How does a binder cover an oily patch that has charges all around it? This site on acyl carrier protein from Burkholderia sets helical phenylalanines and a methionine among glutamates, an aspartate and a lysine. Burying the hydrophobic groups is favorable, but any charge that loses its water needs a new partner.

The target sequence: MTDTRAGEGMELAAILARVRDALVEFNDDADLAELGNEDSLSDTLESFTHFAFLMSLEEKFNLTIPDHEFTFSKMGTLAAIARVLSRYAKSGPDA

The starting binder, a nanobody: QVQLVESGGGSVQAGGSLRLSCAASGNTSILKVMGWFRQAPGKEREGVAALSTRSPYTYYADSVKGRFTVSLDNAKNTVYLQMNSLKPEDTALYYCAAATFPPRSSGDRGKLIFYWGQGTQVTVSA

Computed backbone of the complex, before any changes:
């Protein structure tokens, strides 16, 4: 049964949905739910808010993002954030 | 109930330096992020620099990287902005800001809550 544990714990789509919900909640702004997955957060958020949001995701997902990935260029869209989180989140049945 | 009080603003010639201070008082243990915003006349407020109170993460606007340094004295609950190589375009009202957000484990919202200082003027002459 090599793939009964193949659910990677948290799928990229599920991570993306959680990040989107967190963005809406963090800013108390329901209109952010309509932001495209590849739309630039820098065009939507003040830089301080963007920085604080990324920090809040570490707490929400209980993970540590390496310093070299913790930048607006690498975490500048909802999709990019989800990809970074998926690399560092603990997942799978072994966790 | 957090209060932020800025100091250190003033006038300086281009190429000069200033150091801003922001003392936090009240329930400061909840603060997760501290930093600086600025607003020039006729422009929107923009983030300048910020740091995490708990991690080595820092942020700098591209326009100030290499010239400005944000730092924290935890014992005094005071955040500093060292501004070197100042340019006329750095002229603005500088605000101290601090923020908190609920821990993930609470099941609560991750809503960002800001606290703001009154602002201190920095004027850089050619």
């Amino acid at each position: 049964m090599t793939d009964t544990r193949a659910g990677e714990g948290m799928e990229l789509a599920a991570i993306l949905a959680r990040v989107r919900d967190a963005l809406v909640e963090f800013n108390d702004d329901a209109d952010l739910a309509e932001l495209g997955n590849e739309d630039s957060l820098s065009d939507t958020l003040e830089s301080f808010t963007h920085f604080a949001f990324l920090m809040s995701l570490e707490e929400k997902f209980n993970l540590t993002i390496p310093d070299h990935e913790f930048t607006f260029s690498k975490m500048g869209t909802l999709a990019a954030i989800a990809r970074v989180l998926s690399r560092y989140a603990k997942s799978g049945p072994d966790a | 109930q957090v209060q932020l009080v800025e100091s250190g603003g003033g006038s300086v010639q281009a190429g000069g330096s200033l150091r801003l201070s922001c003392a936090a008082s009240g329930n400061t243990s909840i603060l997760k992020v501290m930093g600086w915003f600025r607003q020039a006349p006729g422009k929107e407020r923009e983030g300048v620099a910020a740091l995490s109170t708990r991690s080595p993460y820092t942020y700098y606007a591209d326009s100030v990287k290499g010239r400005f340094t944000v730092s924290l004295d935890n014992a005094k609950n005071t955040v500093y902005l060292q501004m070197n190589s100042l340019k006329p375009e750095d002229t603005a009202l500088y605000y101290c800001a601090a923020a908190t957000f609920p821990p993930r484990s609470s099941g609560d919202r991750g809503k960002l809550i800001f606290y703001w200082g009154q602002g201190t003027q920095v004027t850089v002459s050619a």

Residues are numbered sequentially along each chain, not by an antibody scheme. All structures and outcomes here are computed predictions, untested in the lab. Each candidate is compared with the parent, the best design so far.

Q: What happens with p.Leu51Val and p.Tyr57Phe in the binding loop CDR2, plus p.Pro102Lys and p.Leu112Ile in CDR3? Binder Tyr57 lies against target Phe51, Glu58 and Phe70, hydrogen-bonding to Glu58 and the Ile65 backbone. Binder Leu112 pairs backbones with target Phe26 and touches Thr49 and Ala52. Leu51 grazes target Phe51, and Pro102 has no stable partner.

A: The combination is predicted to be damaging, so the parent stays. No reliable binding pose emerges. Losing the tyrosine hydroxyl may matter, but that mutation is not isolated.

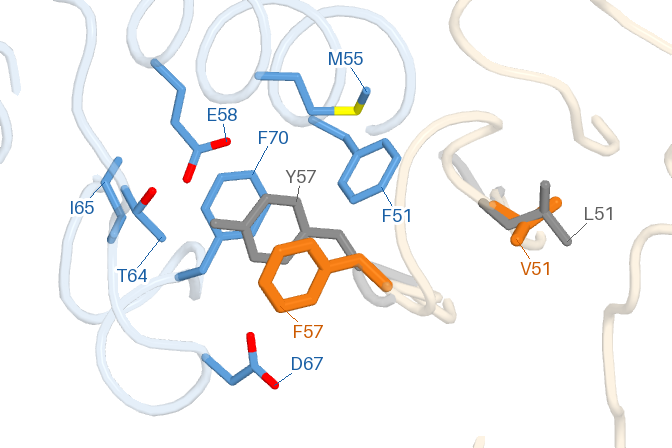
Mutations p.Tyr57Phe and p.Leu51Val are overlaid on the parent's pose near target Phe51, Glu58 and Phe70, with old side chains gray, new ones orange and target residues blue. Only one of the repeated predictions is pictured each time, with dashes for its possible hydrogen bonds; the text goes by what most predictions agree on, which may be fewer bonds.

Q: How does p.Met34Trp fare in CDR1, where the methionine makes no lasting target contact?

A: It is predicted to be tolerated, and the parent is kept. The tryptophan brushes target Phe48 and the pose shifts. Binder Lys32 loses its salt bridge to target Glu59 but meets Met55, one of several exchanges that may cancel out.

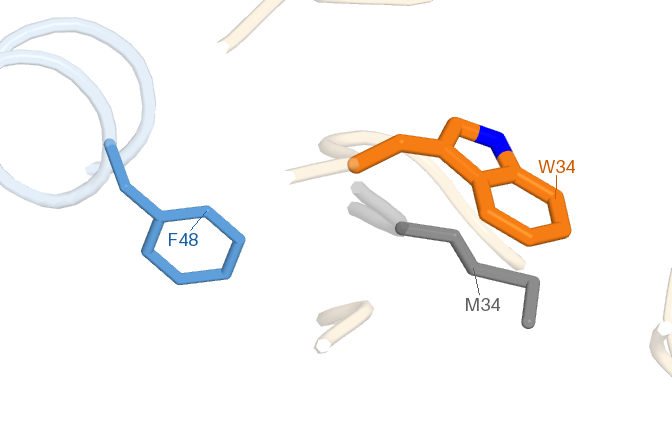
Mutation p.Met34Trp is shown beside target Phe48.

Q: What about p.Arg104Gly and p.Arg109Gly in CDR3? Binder Arg104 leans on target Lys60 and hydrogen-bonds to its backbone, close to target Arg18. Binder Arg109 rests on target Glu25 and makes a backbone hydrogen bond to it.

A: Predicted affinity increases, and this candidate becomes the parent. Both glycines merely skim target Lys60, while binder Lys32 gains packing against target Glu59. Relief of repulsion from target Arg18 is a plausible reason, as is a freer loop.

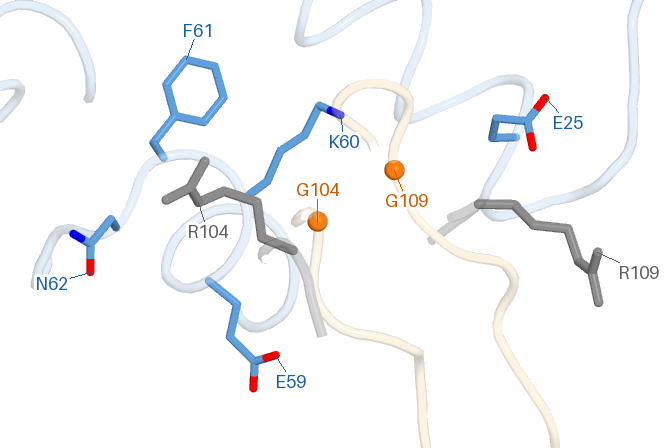
Mutations p.Arg104Gly and p.Arg109Gly appear with target Glu25, Glu59 and Lys60.

Q: What does p.Leu112Lys do? This CDR3 leucine sits against target Phe26 and Thr49, sharing a backbone hydrogen bond with Phe26.

A: It is predicted to diminish binding and is dropped. The lysine finds no stable contact, and neighboring Lys111 loses its salt bridge to target Asp28, although binder Arg45 gains one to target Glu46. In this version of the loop, leucine's packing probably helps hold the backbone in place.

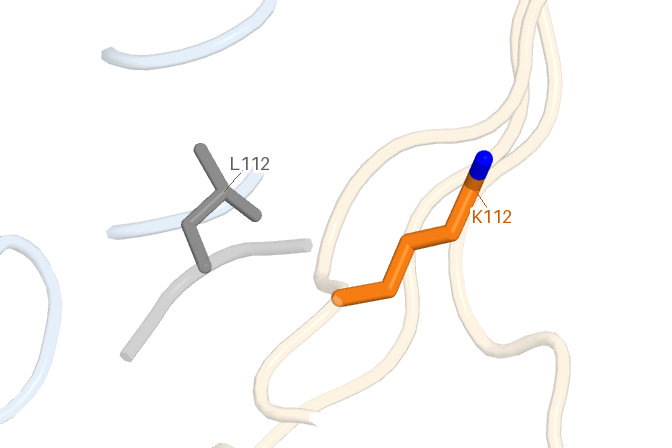
For p.Leu112Lys, the parent is overlaid on the new pose, with no target residue near enough to draw.

Q: What follows from p.Gly35Val, p.Tyr57Phe, p.Phe101Tyr and p.Leu112Ile together? Gly35 in CDR1 grazes target Phe48, and Phe101 in CDR3 covers target Phe26, Met55, Ser56 and Glu59. Binder Tyr57 hydrogen-bonds to target Glu58 and Ile65, and binder Leu112 to target Phe26.

A: Predicted affinity decreases sharply, and the parent stands. Without a dependable pose, the cause is unclear. Both candidates carrying p.Tyr57Phe and p.Leu112Ile have lost ground, which casts suspicion on the pair without separating them.

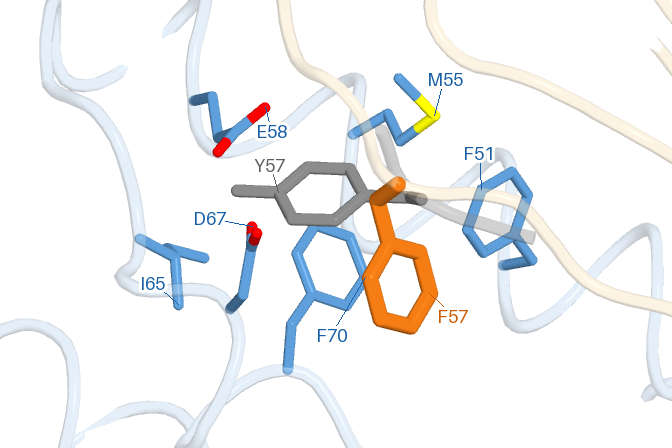
Mutation p.Tyr57Phe is shown among target Phe51, Glu58, Ile65 and Phe70.

Q: How about p.Thr58Ile and p.Tyr59Trp in CDR2, with p.Asp108Phe and p.Gly110Lys in CDR3? Binder Tyr59 hydrogen-bonds to target Ser47 and lies against Phe51 and Phe72. The others make only glancing contact: Thr58 with target Phe51, Asp108 with target Glu25, and Gly110 with target Glu25 and Phe26.

A: This set is predicted to be damaging and is left behind. Tryptophan keeps the packing but loses the bond to target Ser47, and the other new side chains remain peripheral. Binder Leu112 also loses its backbone bond to target Phe26. The missing hydrogen bonds may explain the decline.

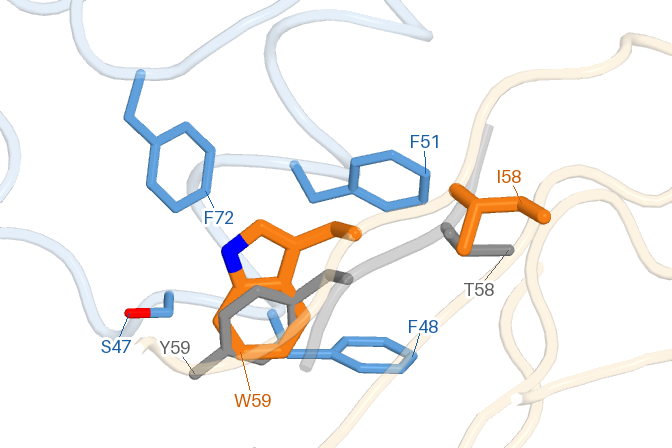
Mutations p.Tyr59Trp and p.Thr58Ile appear near target Ser47, Phe51 and Phe72.

Q: Do p.Thr58Glu and p.Gly107Met matter? Binder Thr58 brushes target Phe51, while Gly107 in CDR3 has no regular partner.

A: Predicted affinity is about the same, so the parent remains. The glutamate only skims target Phe51 and the methionine target Glu25, probably too lightly to count.

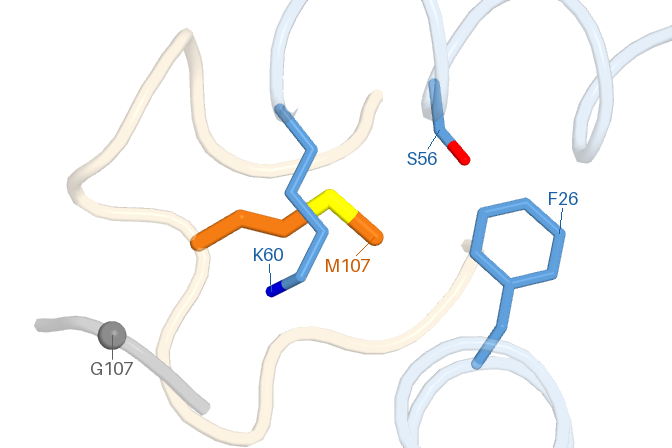
Mutation p.Gly107Met is shown with target Phe26, Ser56 and Lys60, the parent overlaid on the new pose.

Q: What is the effect of p.Ser52Gly, at a CDR2 serine resting on target Met55?

A: The mutation is predicted to be advantageous and joins the parent. Glycine only grazes target Phe51 and Met55, and binder Tyr57 loses contact with target Asp67, so the contacts do not explain the gain. Perhaps a polar hydroxyl is unwelcome beside this hydrophobic surface.

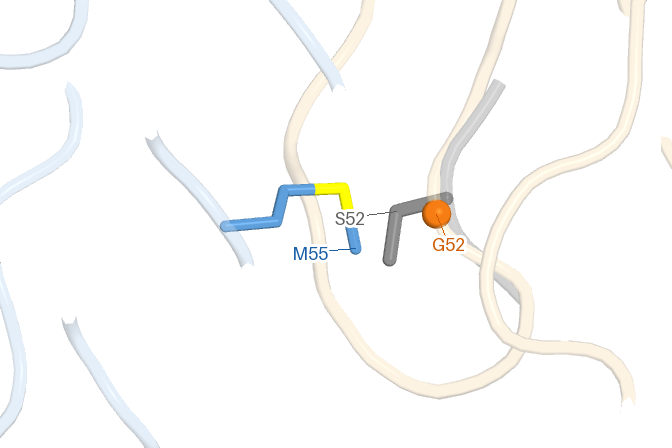
Mutation p.Ser52Gly is shown next to target Met55.

Q: And p.Gly109Val, where the CDR3 glycine hardly reaches target Glu25?

A: Valine is predicted to be tolerated, but is not adopted. It settles against target Ser56, Glu59 and Lys60, and binder Asp108 gains a salt bridge to that lysine. Extra contacts need not bring a net benefit, possibly because rearranging the loop has a cost.

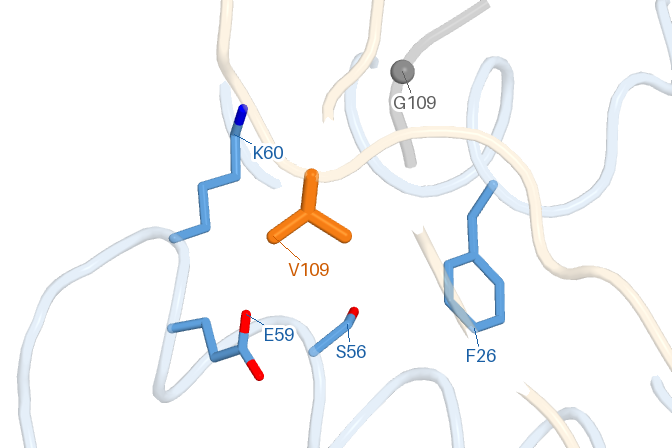
Mutation p.Gly109Val appears with target Ser56, Glu59 and Lys60, the parent overlaid on the new pose.

Q: What comes of p.Ser105Pro, p.Gly110Leu, p.Lys111Arg and p.Leu112Lys, all in CDR3? Binder Ser105 has no stable contact, and Gly110 skims target Glu25 and Phe26. Binder Lys111 forms a salt bridge with target Asp28, while Leu112 holds target Phe26 and Thr49.

A: Together they are predicted to boost binding, and all pass into the parent. Binder Leu110 lies across target Ser56, Glu59 and Lys60. Both it and Lys112 form backbone hydrogen bonds with target Phe26, and Lys112 also bonds to target Asn27. Binder Pro105 rests on target Glu25, which binder Ser106 now hydrogen-bonds, while Arg111 gives up the salt bridge.

Alone, p.Leu112Lys is predicted to be damaging. Here its neighbors seem to seat the loop in a way that accommodates lysine, though no single mutation can take the credit.

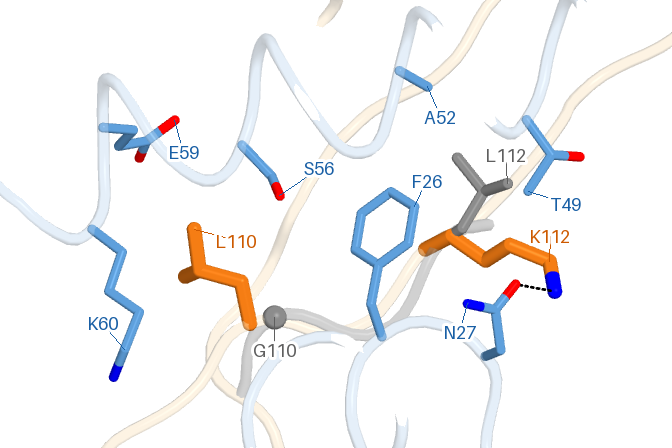
Mutations p.Leu112Lys and p.Gly110Leu are shown with target Phe26, Asn27, Ser56, Glu59 and Lys60.

Q: Does p.Thr100Ala make a difference, at a CDR3 threonine with no persistent target contact?

A: Predicted binding holds level, and the parent is retained. Alanine finds no partner either, suggesting this side chain contributes little, although binder Leu110 slips off target Lys60.

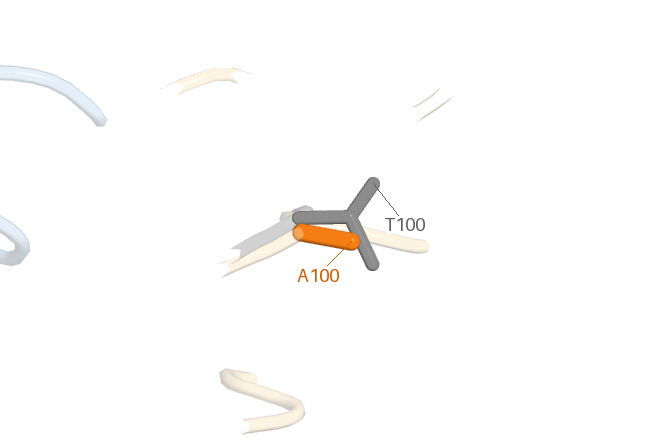
Mutation p.Thr100Ala is shown with no target residue in drawing range.

Q: What about p.Asp108Gly? This CDR3 aspartate now holds target Lys60 through a salt bridge and a backbone hydrogen bond.

A: The swap is predicted to be neutral and is not carried forward. The backbone bond survives without the salt bridge. Binder Arg111 gains a salt bridge to target Glu25 as binder Pro105 leaves that residue, so the loop may compensate by trading partners.

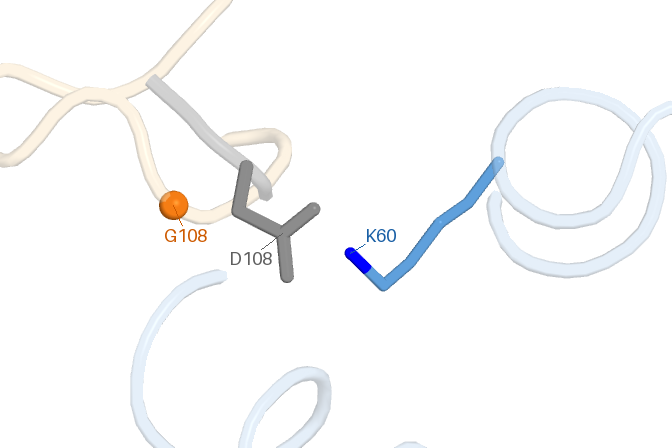
Mutation p.Asp108Gly appears beside target Lys60.

Q: How does p.Leu110Tyr fare? The CDR3 leucine spans target Ser56, Glu59 and Lys60 and pairs backbones with target Phe26.

A: Tyrosine is predicted to be tolerated, leaving the parent in place. It makes the same contacts, with some reshuffling elsewhere. Apparently either an aliphatic or an aromatic side chain can cover this surface.

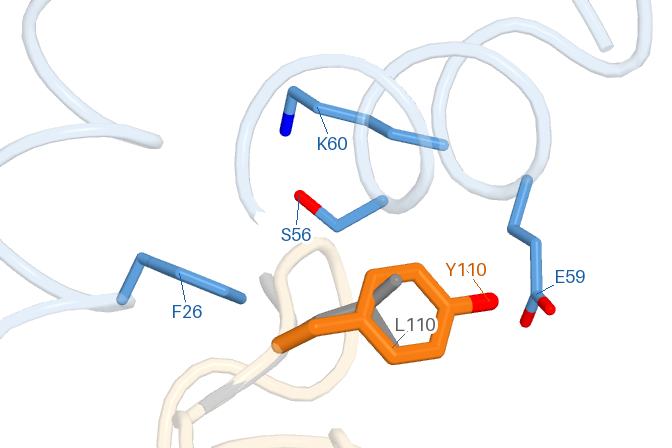
Mutation p.Leu110Tyr is shown with target Phe26, Ser56, Glu59 and Lys60.

Q: What do p.Leu51Tyr and p.Gly109Ala do together? Binder Leu51 lightly touches target Phe51, and binder Gly109 brushes target Glu25 and Lys60.

A: They are predicted to diminish binding greatly and are discarded. The tyrosine still only grazes target Phe51, while the alanine rests on target Glu25. Binder Ser55 gains a hydrogen bond to target Glu58, and binder Pro56 leaves target Asp67. These modest changes do not explain so large a drop.

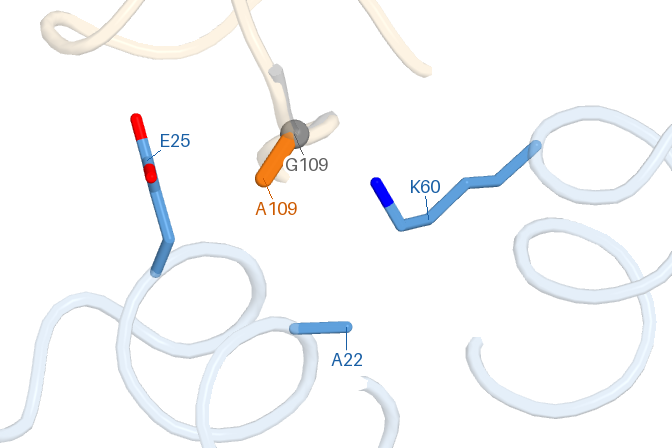
Mutation p.Gly109Ala appears near target Ala22, Glu25 and Lys60.

Q: What happens with p.Gly104His and p.Phe114Glu in CDR3? Binder Gly104 skims target Glu25, and binder Phe114 nestles against target Phe48, Thr49 and Ala52.

A: Predicted affinity decreases steeply, so the parent stays. No trustworthy pose is found. Putting a carboxylate where an aromatic ring meets a largely nonpolar patch is the likelier cause, though histidine may contribute.

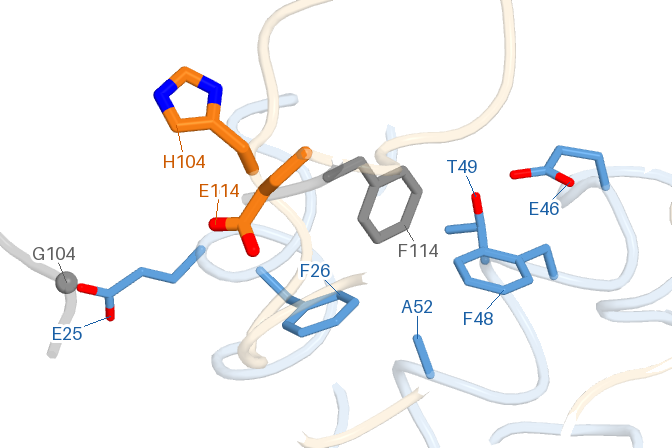
Mutations p.Phe114Glu and p.Gly104His are overlaid on the parent's pose near target Glu25, Phe48, Thr49 and Ala52.

Q: What if p.Phe114Glu comes with p.Lys32Arg, p.Arg111Lys and p.Lys112Tyr? Binder Phe114 covers the patch around target Phe48, and binder Lys32 forms a salt bridge with target Glu59. Binder Arg111 grazes target Glu25 and Phe26, while binder Lys112 bonds to target Phe26 and Asn27.

A: This candidate is predicted to be severely damaging and is set aside, again with no credible pose. The shared p.Phe114Glu looks more suspect, but has not been tried alone.

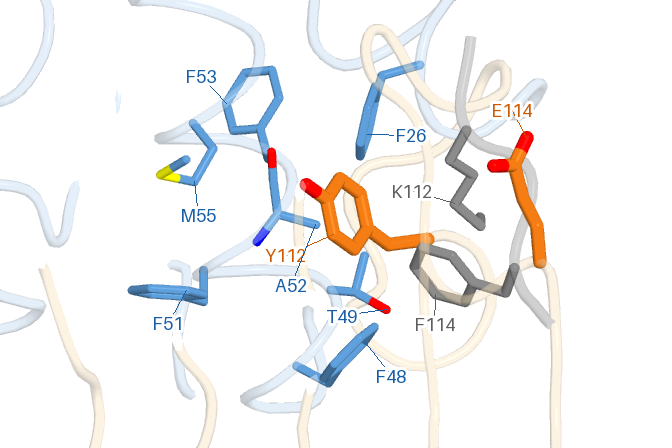
Mutations p.Lys112Tyr and p.Phe114Glu are overlaid on the parent's pose near target Phe26, Phe48, Thr49 and Ala52.

Q: How do p.Ala50Leu and p.Tyr59Asp play out in CDR2? Binder Ala50 fits against target Phe48 and Phe51. Binder Tyr59 contacts target Phe51 and Phe72 and hydrogen-bonds to Ser47.

A: The pair is predicted to diminish binding drastically, and the parent is unchanged. No pose can be assigned with confidence. Leucine may crowd the target's rings, while aspartate would replace aromatic packing with a poorly matched charge.

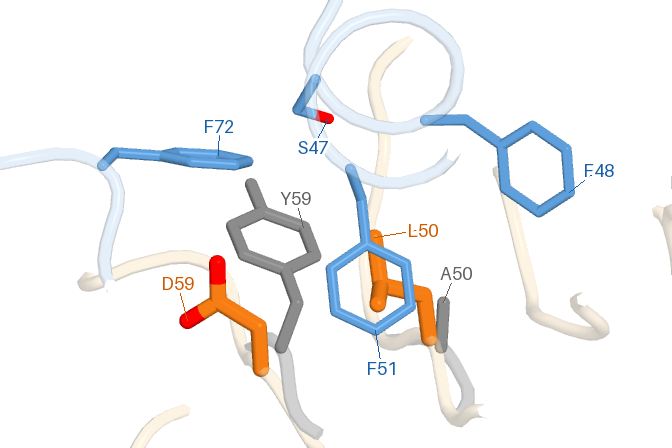
Mutations p.Tyr59Asp and p.Ala50Leu are overlaid on the parent's pose near target Ser47, Phe48, Phe51 and Phe72.

The best design overall carries p.Ser52Gly, p.Arg104Gly, p.Ser105Pro, p.Arg109Gly, p.Gly110Leu, p.Lys111Arg and p.Leu112Lys. It is predicted to bind far better than the starting nanobody, with a confidently modelled interface.

Its sequence: QVQLVESGGGSVQAGGSLRLSCAASGNTSILKVMGWFRQAPGKEREGVAALGTRSPYTYYADSVKGRFTVSLDNAKNTVYLQMNSLKPEDTALYYCAAATFPPGPSGDGLRKIFYWGQGTQVTVSA

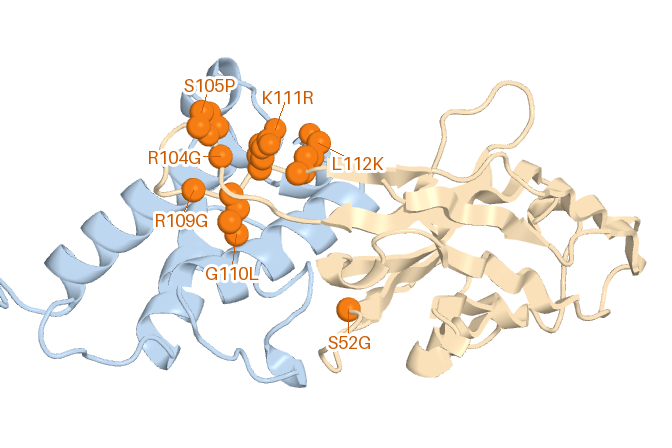
The whole final complex is shown with the target pale blue, the binder pale orange and side chains that differ from the start as orange spheres.

The predictions favor a binder that covers target Phe48, Phe51, Ala52 and Met55 with nonpolar side chains: small ones at binder Val33 and Ala50, aromatic ones at Phe37, Phe101 and Phe114. Binder Tyr57 and Tyr59 combine packing with hydrogen bonds to target Glu58 and Ser47, respectively, and binder Lys32 answers the charge of target Glu59. At binder position 52, glycine is preferred to serine.

In CDR3, the favored arrangement bonds the backbone of positions 110 and 112 to target Phe26, with leucine or tyrosine at 110 and glycines replacing the arginines at 104 and 109. Lysine at 112 is favored only alongside the neighboring mutations.

The things to avoid, mostly inferred from combined mutations, are acidic residues at binder positions 59 and 114, extra bulk at 50 and 51, loss of the hydroxyls at 57 and 59, and positive charge close to target Arg18.